The target is a bacterial Cu(I)-responsive transcriptional regulator.

Target sequence: MNIGELAKNSGVNSKMIRHYESIKLIPKAQRNSSGYRVYGDKDVHTLSFVRRARSLGFPLEEIKLLLGLWKNKKRTSSKVKELAQKHIDELQNKIDDLQSMRDSLDHLVKNCHGDDRPDCPIIESLSK

Starting binder sequence: GGPLSPAQKAEMKRRLRKVFKKKFPNASEKEVNYLVNDTMAVIEENYLSEEQFDMLLEFLRNKPMKPEDAVVVIDDEFVPALQ

Folding the sequences together gives this model.
């Protein structure tokens, strides 16, 4: 299949496919005798794996590690679990931080009169 | 417009090949074919008009780049500048 068909079947647009190749996240495309890019079902599965990992918030460097582990038939599930658990912990920390920020701002908003007076607990808190 | 006719694609490929051969005189015929075919994919994906294609040729003539970077430079610098 060509790059446009790969994009449709994988849900990864052609610009991103070329980008992933350029940063060596995926291997260089195979070429037919005419010099056109040629892809197969393996490439659909590889890009679907990348798309799924990105949707879970993995950074590109960790996706590269996960792809390497996925292709290694002698991989240890403990290494995959370790990477996934580290990422879960990072996501949980981000959730906790965002909740703290949301709660702090909500408290400041609820204590602000919202009128034409210049004094503002929101600005006062930020200026500390 | 709609999809490019085979004759339109052939003419665009011919013009691209000429520009790439002049720009990258040390590139093999194989490398030039890869560049032409990848660039045609970008043209079709972004529905470039004939005017925008002429702008692309001028961009390629004037922008310093390596052969291996050319299609990524088109993706990242030329295509966004059309908006």
């Amino acid at each position: 299949m060509n790059i446009g068909e790969l994009a449709k079947n994988s849900g990864v647009n052609s610009k991103m496919i070329r980008h992933y190749e350029s940063i060596k996240l995926i291997p260089k495309a195979q070429r037919n005798s005419s010099g056109y890019r040629v892809y197969g079902d393996k490439d659909v599965h590889t890009l679907s794996f990348v798309r799924r990992a990105r949707s879970l918030g993995f950074p590109l460097e960790e996706i590269k590690l996960l792809l390497g582990l996925w292709k290694n038939k002698k991989r240890t599930s403990s290494k995959v679990k370790e990477l996934a658990q580290k990422h879960i912990d990072e996501l949980q920390n981000k959730i906790d931080d965002l909740q703290s920020m949301r709660d702090s701002l909500d408290h400041l908003v609820k204590n602000c009169h919202g009128d034409d007076r210049p004094d503002c607990p929101i600005i006062e808190s930020l200026s500390k | 417009g709609g999809p490019l006719s085979p004759a339109q694609k052939a003419e665009m490929k011919r013009r691209l090949r000429k520009v790439f051969k002049k720009k990258f005189p040390n590139a093999s015929e194989k490398e030039v074919n890869y560049l032409v075919n990848d660039t045609m994919a970008v043209i079709e994906e972004n529905y470039l008009s004939e005017e925008q294609f002429d702008m692309l040729l001028e961009f390629l003539r004037n922008k310093p780049m390596k052969p291996e970077d050319a299609v990524v430079v088109i993706d990242d610098e030329f295509v966004p500048a059309l908006q």

All structures and binding changes here are predictions from a computational model, not measurements.

## Mutant 1

Problem: Does predicted binding get worse or better on swapping the binder's asparagine 37 to aspartate?

Solution: Far worse, the model predicts. In the parent, here the starting binder, Asn37 on helix 2 hydrogen-bonds to the backbone of target Ser34 and rests against target Tyr36. The mutant cannot be placed reliably. Aspartate is nearly the same size, so its charge may be what this spot rejects.

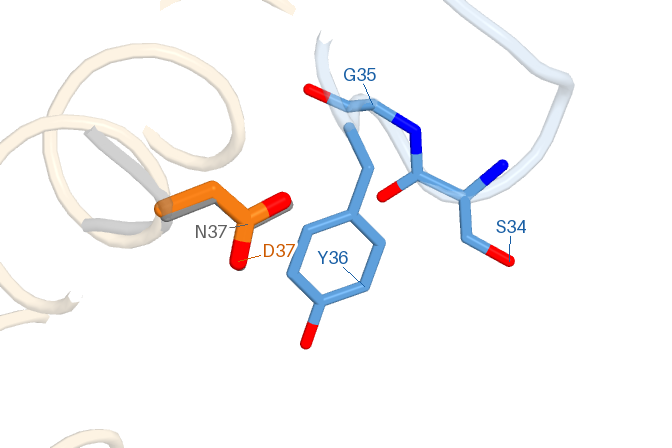
Asparagine 37 to aspartate, overlaid on the parent's pose, with the old side chain gray, the new one orange, and target Ser34, Gly35 and Tyr36 blue. Each close-up shows one of several predicted models, with close polar atoms joined by dashes; the text goes by what most predictions agree on, which may be fewer bonds.

## Mutant 2

Problem: Is modelled binding preserved, improved, or reduced after swapping alanine 41 to tryptophan?

Solution: Greatly reduced in the model. Binder Ala41, on helix 2, only grazes target Arg18, and with tryptophan no dependable complex emerges. The large indole ring probably lacks room.

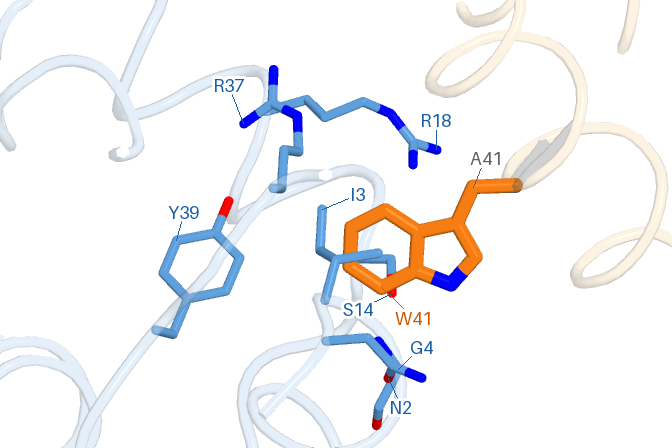
Alanine 41 to tryptophan, overlaid on the parent's pose near target Ile3, Arg18 and Arg37.

## Mutant 3

Problem: Classify the joint effect of glutamate 45 to alanine and aspartate 75 to glutamate on predicted affinity: enhancing, neutral, or detrimental?

Solution: Strongly detrimental, by prediction. The parent's Glu45 (helix 2) and Asp75 (helix 4) both form salt bridges with target Arg18. Glu45 also hydrogen-bonds to target Ser14, while Asp75 lies against target Lys15 and makes a backbone hydrogen bond with it. The mutant has no clear binding mode, and either the removed charge or the lengthened side chain could be responsible.

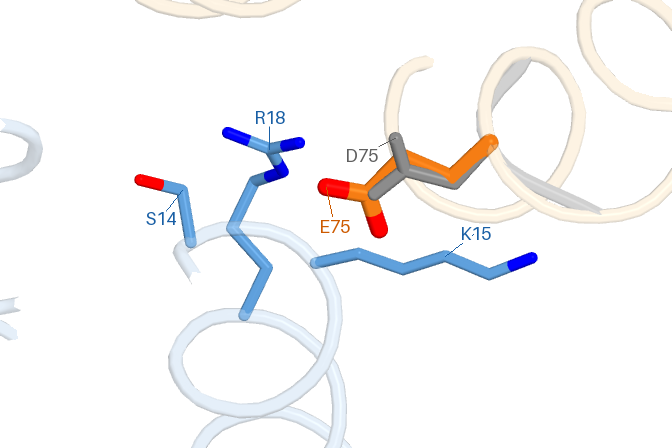
Aspartate 75 to glutamate, overlaid on the parent's pose near target Ser14, Lys15 and Arg18.

## Mutant 4

Problem: Would swapping aspartate 38 to tryptophan and alanine 41 to tryptophan make predicted binding weaker than the parent's, or stronger?

Solution: Much weaker, the model suggests. Binder Asp38, on helix 2, forms salt bridges with target Arg31 and Arg37, which tryptophan cannot do. The mutant finds no convincing position, but tryptophan at 41 does that alone, so the cost at 38 cannot be separated.

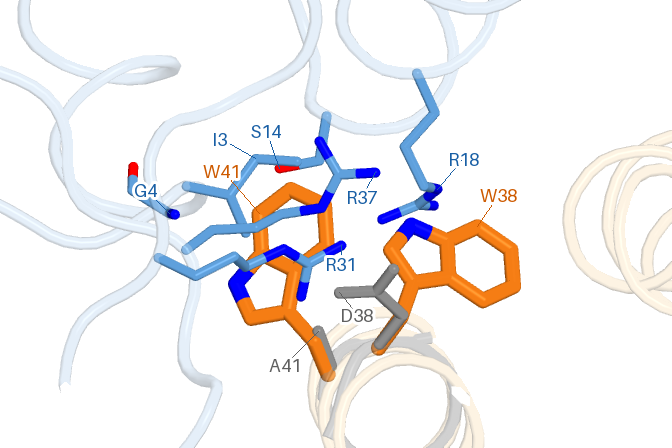
Aspartate 38 and alanine 41 to tryptophan, overlaid on the parent's pose near target Arg18, Arg31 and Arg37.

## Mutant 5

Problem: Does computed binding get worse or better with alanine 41 to aspartate and aspartate 76 to phenylalanine?

Solution: Far better, as computed. Where binder Ala41 merely brushes target Arg18, Asp41 sits against target Tyr36. On helix 4, binder Asp76 gives up a salt bridge with target Lys15, and Phe76 lies against that lysine and target His19. An aromatic ring may gain more from covering these side chains than an exposed ion pair provides, though neither swap is tested alone. This mutant becomes the parent.

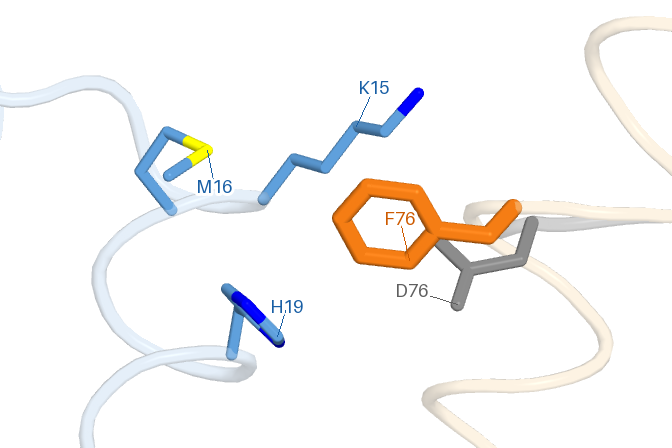
Aspartate 76 to phenylalanine, beside target Lys15, Met16 and His19.

## Mutant 6

Problem: Is predicted binding preserved, improved, or reduced following asparagine 33 to arginine and tyrosine 34 to arginine?

Solution: Sharply reduced, by prediction. On the parent's helix 2, Asn33 hydrogen-bonds to the backbone of target Ser34, and Tyr34 leans on target Arg31 and Gly35. The mutant's placement is uncertain. Added positive charge near an arginine-bearing target loop could explain the result, as could losing the ring.

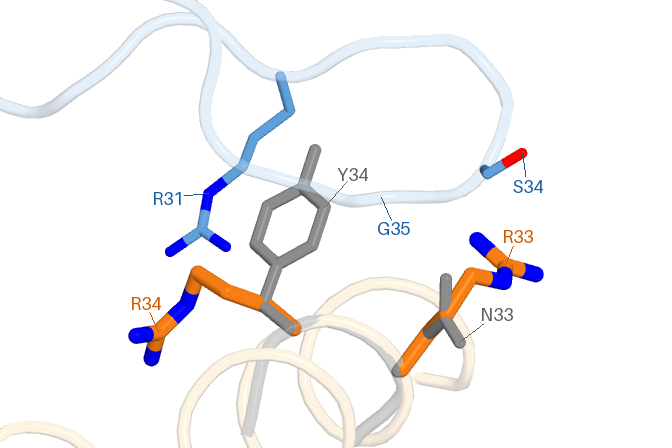
Asparagine 33 and tyrosine 34 to arginine, overlaid on the parent's pose near target Arg31, Ser34 and Gly35.

## Mutant 7

Problem: Classify glutamate 45 to isoleucine with aspartate 75 to glycine: enhancing, neutral, or detrimental to modelled affinity?

Solution: Highly detrimental in the model. Both binder carboxylates that pair with target Arg18 disappear, and no reliable complex is predicted. Glycine may also loosen helix 4, but each swap's share is unknown.

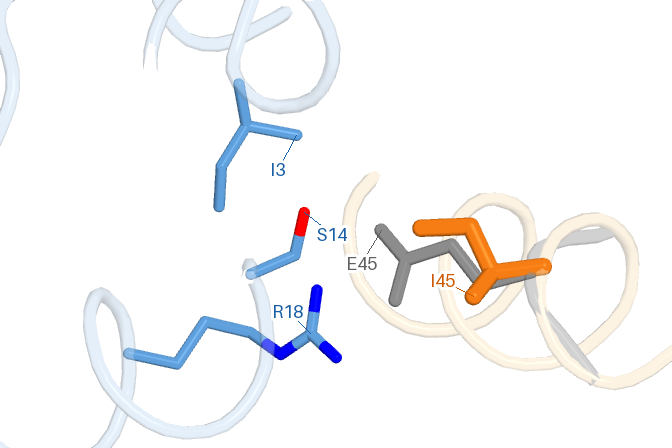
Glutamate 45 to isoleucine, overlaid on the parent's pose near target Ile3, Ser14 and Arg18.

## Mutant 8

Problem: Would the aspartate 75 to tryptophan mutant be expected to bind more weakly than the parent, or more strongly?

Solution: Far more weakly, the model predicts. Binder Asp75 engages both Lys15 and Arg18 of the target, and replacing it alone leaves no trustworthy pose. A small acid likely suits this basic patch much better than a bulky neutral ring.

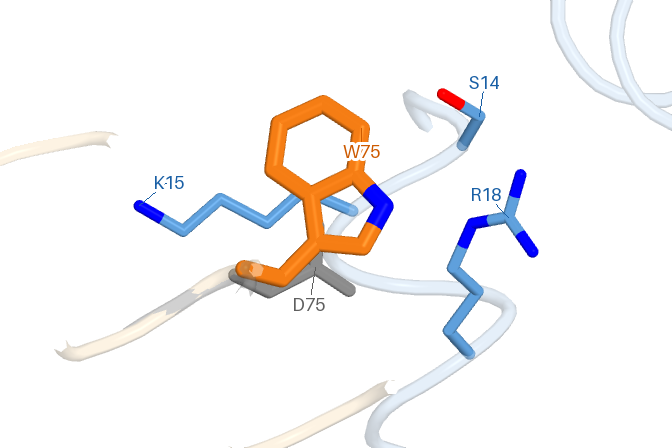
Aspartate 75 to tryptophan, with target Ser14, Lys15 and Arg18.

## Mutant 9

Problem: Does predicted binding get worse or better with asparagine 37 to valine?

Solution: Better, by prediction. In the current parent, Asn37 hydrogen-bonds to the backbone of target Ser34 and Gly35 and nestles against Gly35 and Tyr36. Val37 keeps the packing without the hydrogen bonds, while binder Asp38 stops packing against target Arg37 but retains its salt bridges. Given the aspartate result, position 37 seems to prefer a compact nonpolar group, which is cheaper to shield from water. This mutant becomes the parent, carrying Val37, Asp41 and Phe76.

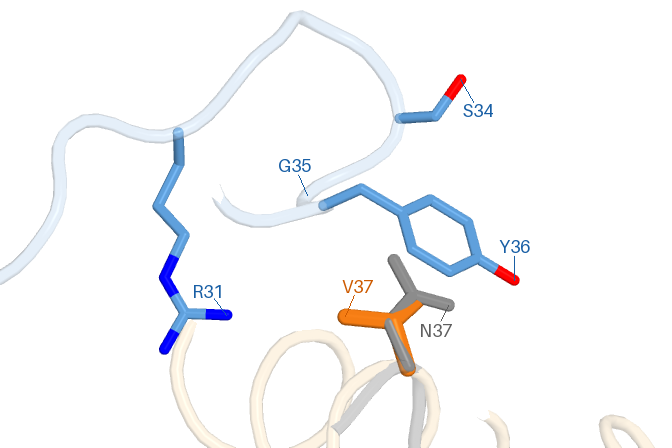
Asparagine 37 to valine, with target Ser34, Gly35 and Tyr36.

## Mutant 10

Problem: Is computed binding preserved, improved, or reduced following aspartate 38 to glutamate?

Solution: Greatly reduced, as computed. Binder Asp38 bridges target Arg31 and Arg37, whereas the Glu38 mutant cannot be positioned with confidence. The charge is unchanged, so the extra methylene probably puts the carboxylate out of register with the arginines.

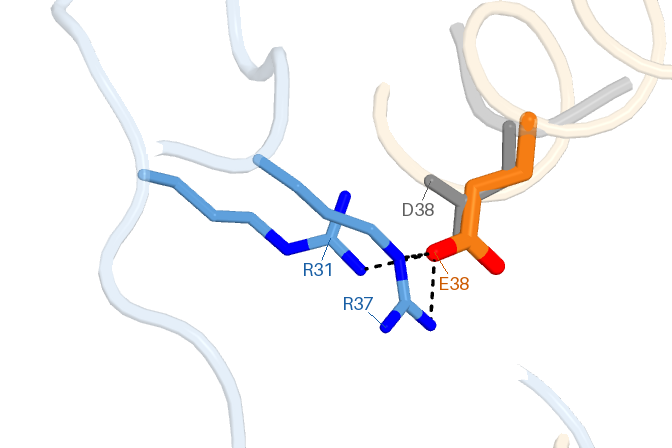
Aspartate 38 to glutamate, with target Arg31 and Arg37.

## Mutant 11

Problem: Classify the effect of aspartate 75 to tyrosine plus phenylalanine 76 to serine on predicted affinity: enhancing, neutral, or detrimental?

Solution: Strongly detrimental, by prediction. The binder loses both an acid that pairs with target Arg18 and the ring that covers target Lys15 and His19. No credible arrangement emerges, and either loss could contribute.

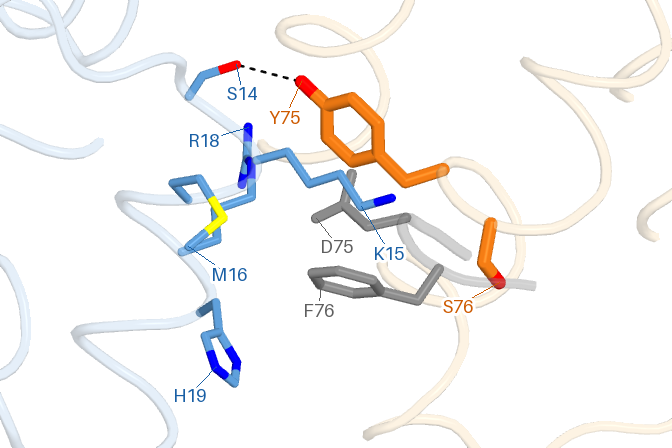
Aspartate 75 to tyrosine and phenylalanine 76 to serine, with target Lys15, Arg18 and His19.

## Mutant 12

Problem: Would proline 80 to glutamine make modelled binding weaker than the parent's, or stronger?

Solution: Probably neither; the predictions are roughly equal. Binder Pro80, on helix 4, hardly reaches target Lys15. Gln80 hydrogen-bonds to that lysine, but binder Asp75 loses its backbone hydrogen bond to it, so gain and loss may cancel. The parent stays.

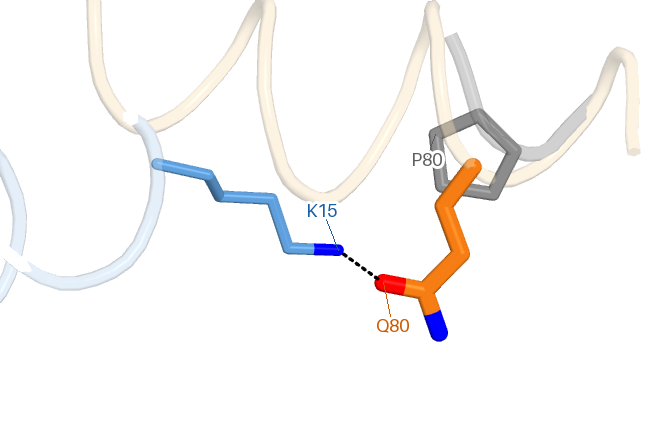
Proline 80 to glutamine, beside target Lys15.

## Mutant 13

Problem: Does predicted binding get worse or better with lysine 13 to arginine and aspartate 41 to proline?

Solution: Worse, the model suggests. Binder Lys13, on helix 1, hydrogen-bonds to target Tyr36, which Arg13 only skims. Binder Asp41 also contacts Tyr36, whereas Pro41 meets target Ile3 instead. The looser hold on Tyr36 is a plausible cause, and proline may strain helix 2, but neither swap is isolated.

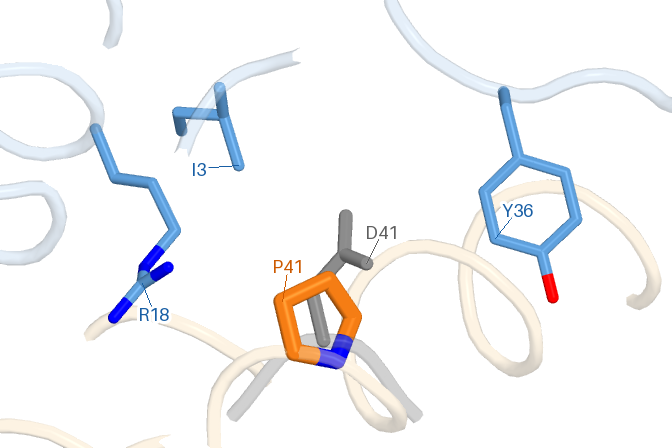
Aspartate 41 to proline, with target Ile3, Arg18 and Tyr36.

## Mutant 14

Problem: Is modelled binding preserved, improved, or reduced following asparagine 33 to leucine?

Solution: Preserved in the model. Binder position 33 trades a hydrogen bond to the backbone of target Ser34 for packing against target Gly35, and binder Asp41 loses its packing with target Tyr36. The exchange appears about even, and the swap is not kept.

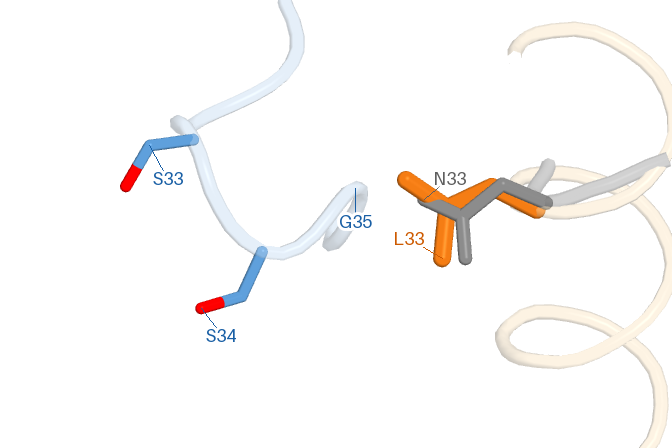
Asparagine 33 to leucine, beside target Ser33, Ser34 and Gly35.

## Mutant 15

Problem: Classify proline 80 to aspartate: enhancing, neutral, or detrimental to computed affinity?

Solution: Neutral, as computed. Binder Asp80 turns proline's faint contact with target Lys15 into a salt bridge, but binder Asp75 again loses its backbone hydrogen bond. As with glutamine, one hold on the lysine seems to replace another. The parent is unchanged.

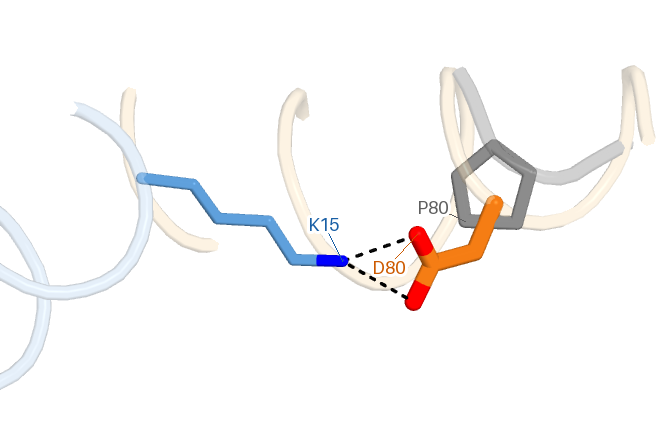
Proline 80 to aspartate, beside target Lys15.

## Mutant 16

Problem: Would aspartate 41 to glutamine with phenylalanine 76 to tryptophan give weaker or stronger predicted binding than the parent?

Solution: Probably neither; predicted binding is about the same. Binder Gln41 rests on target Tyr36 as Asp41 does. Binder Trp76 keeps the contacts with target Lys15 and His19 and adds Met16, while binder Val71 now meets target Arg18. The contacts do not explain why this extra packing brings no gain. Neither swap is carried forward.

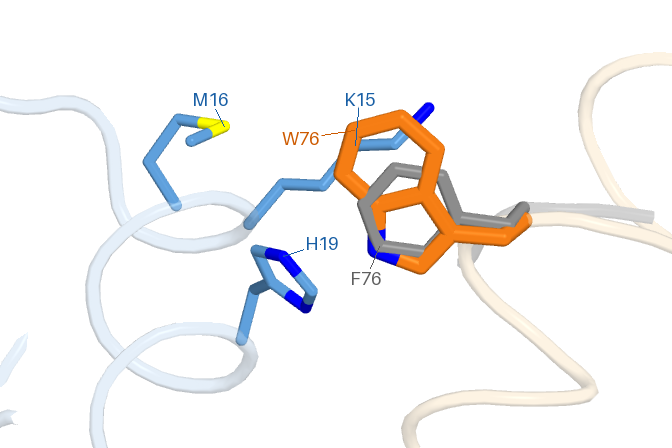
Phenylalanine 76 to tryptophan, with target Lys15, Met16 and His19.

## Mutant 17

Problem: Does modelled binding get worse or better with asparagine 33 to leucine and aspartate 75 to arginine?

Solution: Far worse in the model, which finds no dependable pose. Leucine at 33 is neutral alone in this parent, which points to binder Arg75. It likely brings repulsion from target Lys15 and Arg18 where aspartate offers attraction.

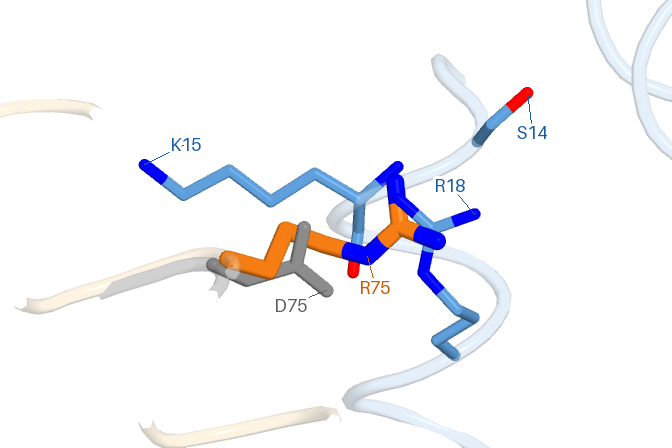
Aspartate 75 to arginine, overlaid on the parent's pose near target Ser14, Lys15 and Arg18.

## Mutant 18

Problem: Is predicted binding preserved, improved, or reduced following glutamate 45 to aspartate?

Solution: Reduced, by prediction. Binder Asp45 keeps the salt bridge with target Arg18 but lacks glutamate's hydrogen bond to target Ser14. The longer side chain seems necessary to reach both.

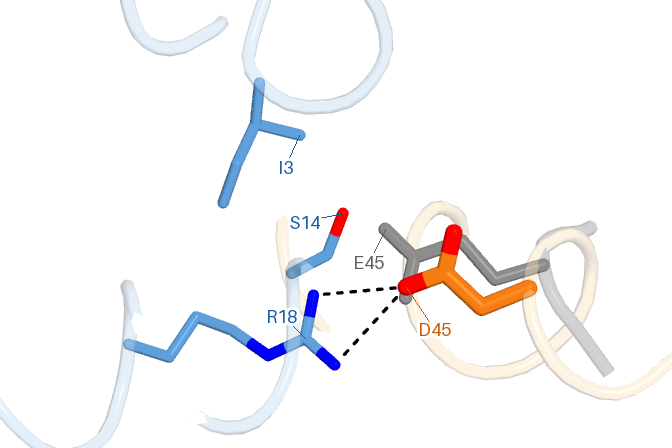
Glutamate 45 to aspartate, with target Ile3, Ser14 and Arg18.

## Mutant 19

Problem: Classify the effect of aspartate 38 to glutamine on modelled affinity: enhancing, neutral, or detrimental?

Solution: Severely detrimental in the model. Neutral glutamine cannot reproduce the salt bridges from binder Asp38 to target Arg31 and Arg37, and the mutant has no well-defined placement. With glutamate also faring badly, this site appears to need a short side chain, probably an acidic one.

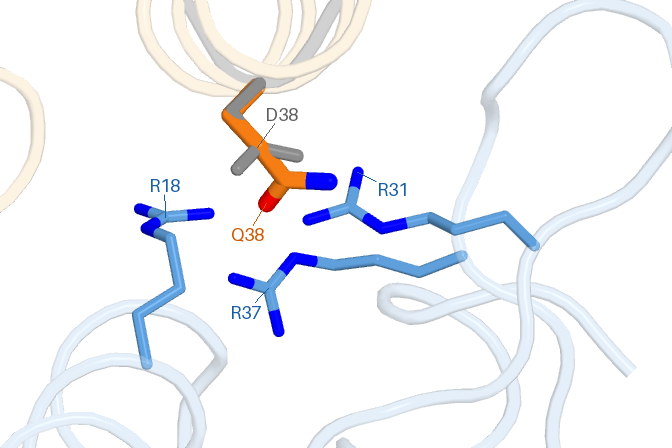
Aspartate 38 to glutamine, overlaid on the parent's pose near target Arg18, Arg31 and Arg37.

## What the predictions favor

The best design is mutant 9, which combines asparagine 37 to valine, alanine 41 to aspartate and aspartate 76 to phenylalanine. Its interface is modelled with confidence, and it is predicted to bind far better than the starting binder.

Final sequence: GGPLSPAQKAEMKRRLRKVFKKKFPNASEKEVNYLVVDTMDVIEENYLSEEQFDMLLEFLRNKPMKPEDAVVVIDFEFVPALQ

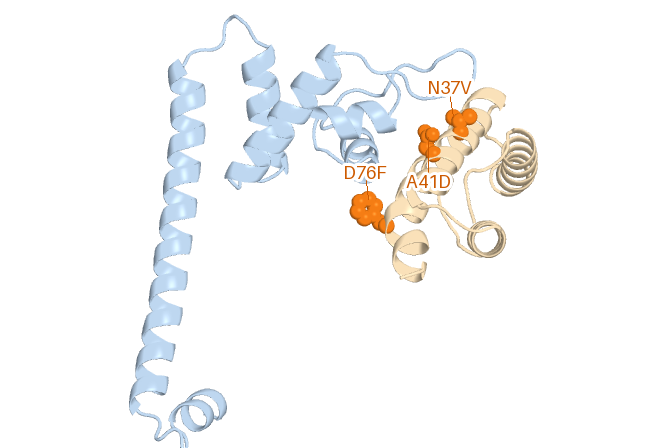
The whole final complex, with the target pale blue, the binder pale orange, and side chains that differ from the start as orange spheres.

The predictions favor acids of the right length on binder helices 2 and 4, facing the target's basic residues. Binder Asp38 pairs with target Arg31 and Arg37, Glu45 spans target Ser14 and Arg18, and Asp75 meets target Lys15 and Arg18.

Around these charges they favor close packing: a compact nonpolar residue at binder position 37 against target Gly35 and Tyr36, and an aromatic ring at 76 over target Lys15 and His19, accompanied by aspartate or glutamine at 41. Binder Lys13 and Tyr34 also hold the target loop, though neither is tested alone. Binder positions 33 and 80 accept some swaps without predicted gain.

The predictions argue against changing the length of the acid at 38 or 45, replacing Asp75, placing aspartate at 37 or tryptophan at 41, and introducing arginines at 33 and 34 together. They also disfavor proline at 41 combined with arginine at 13.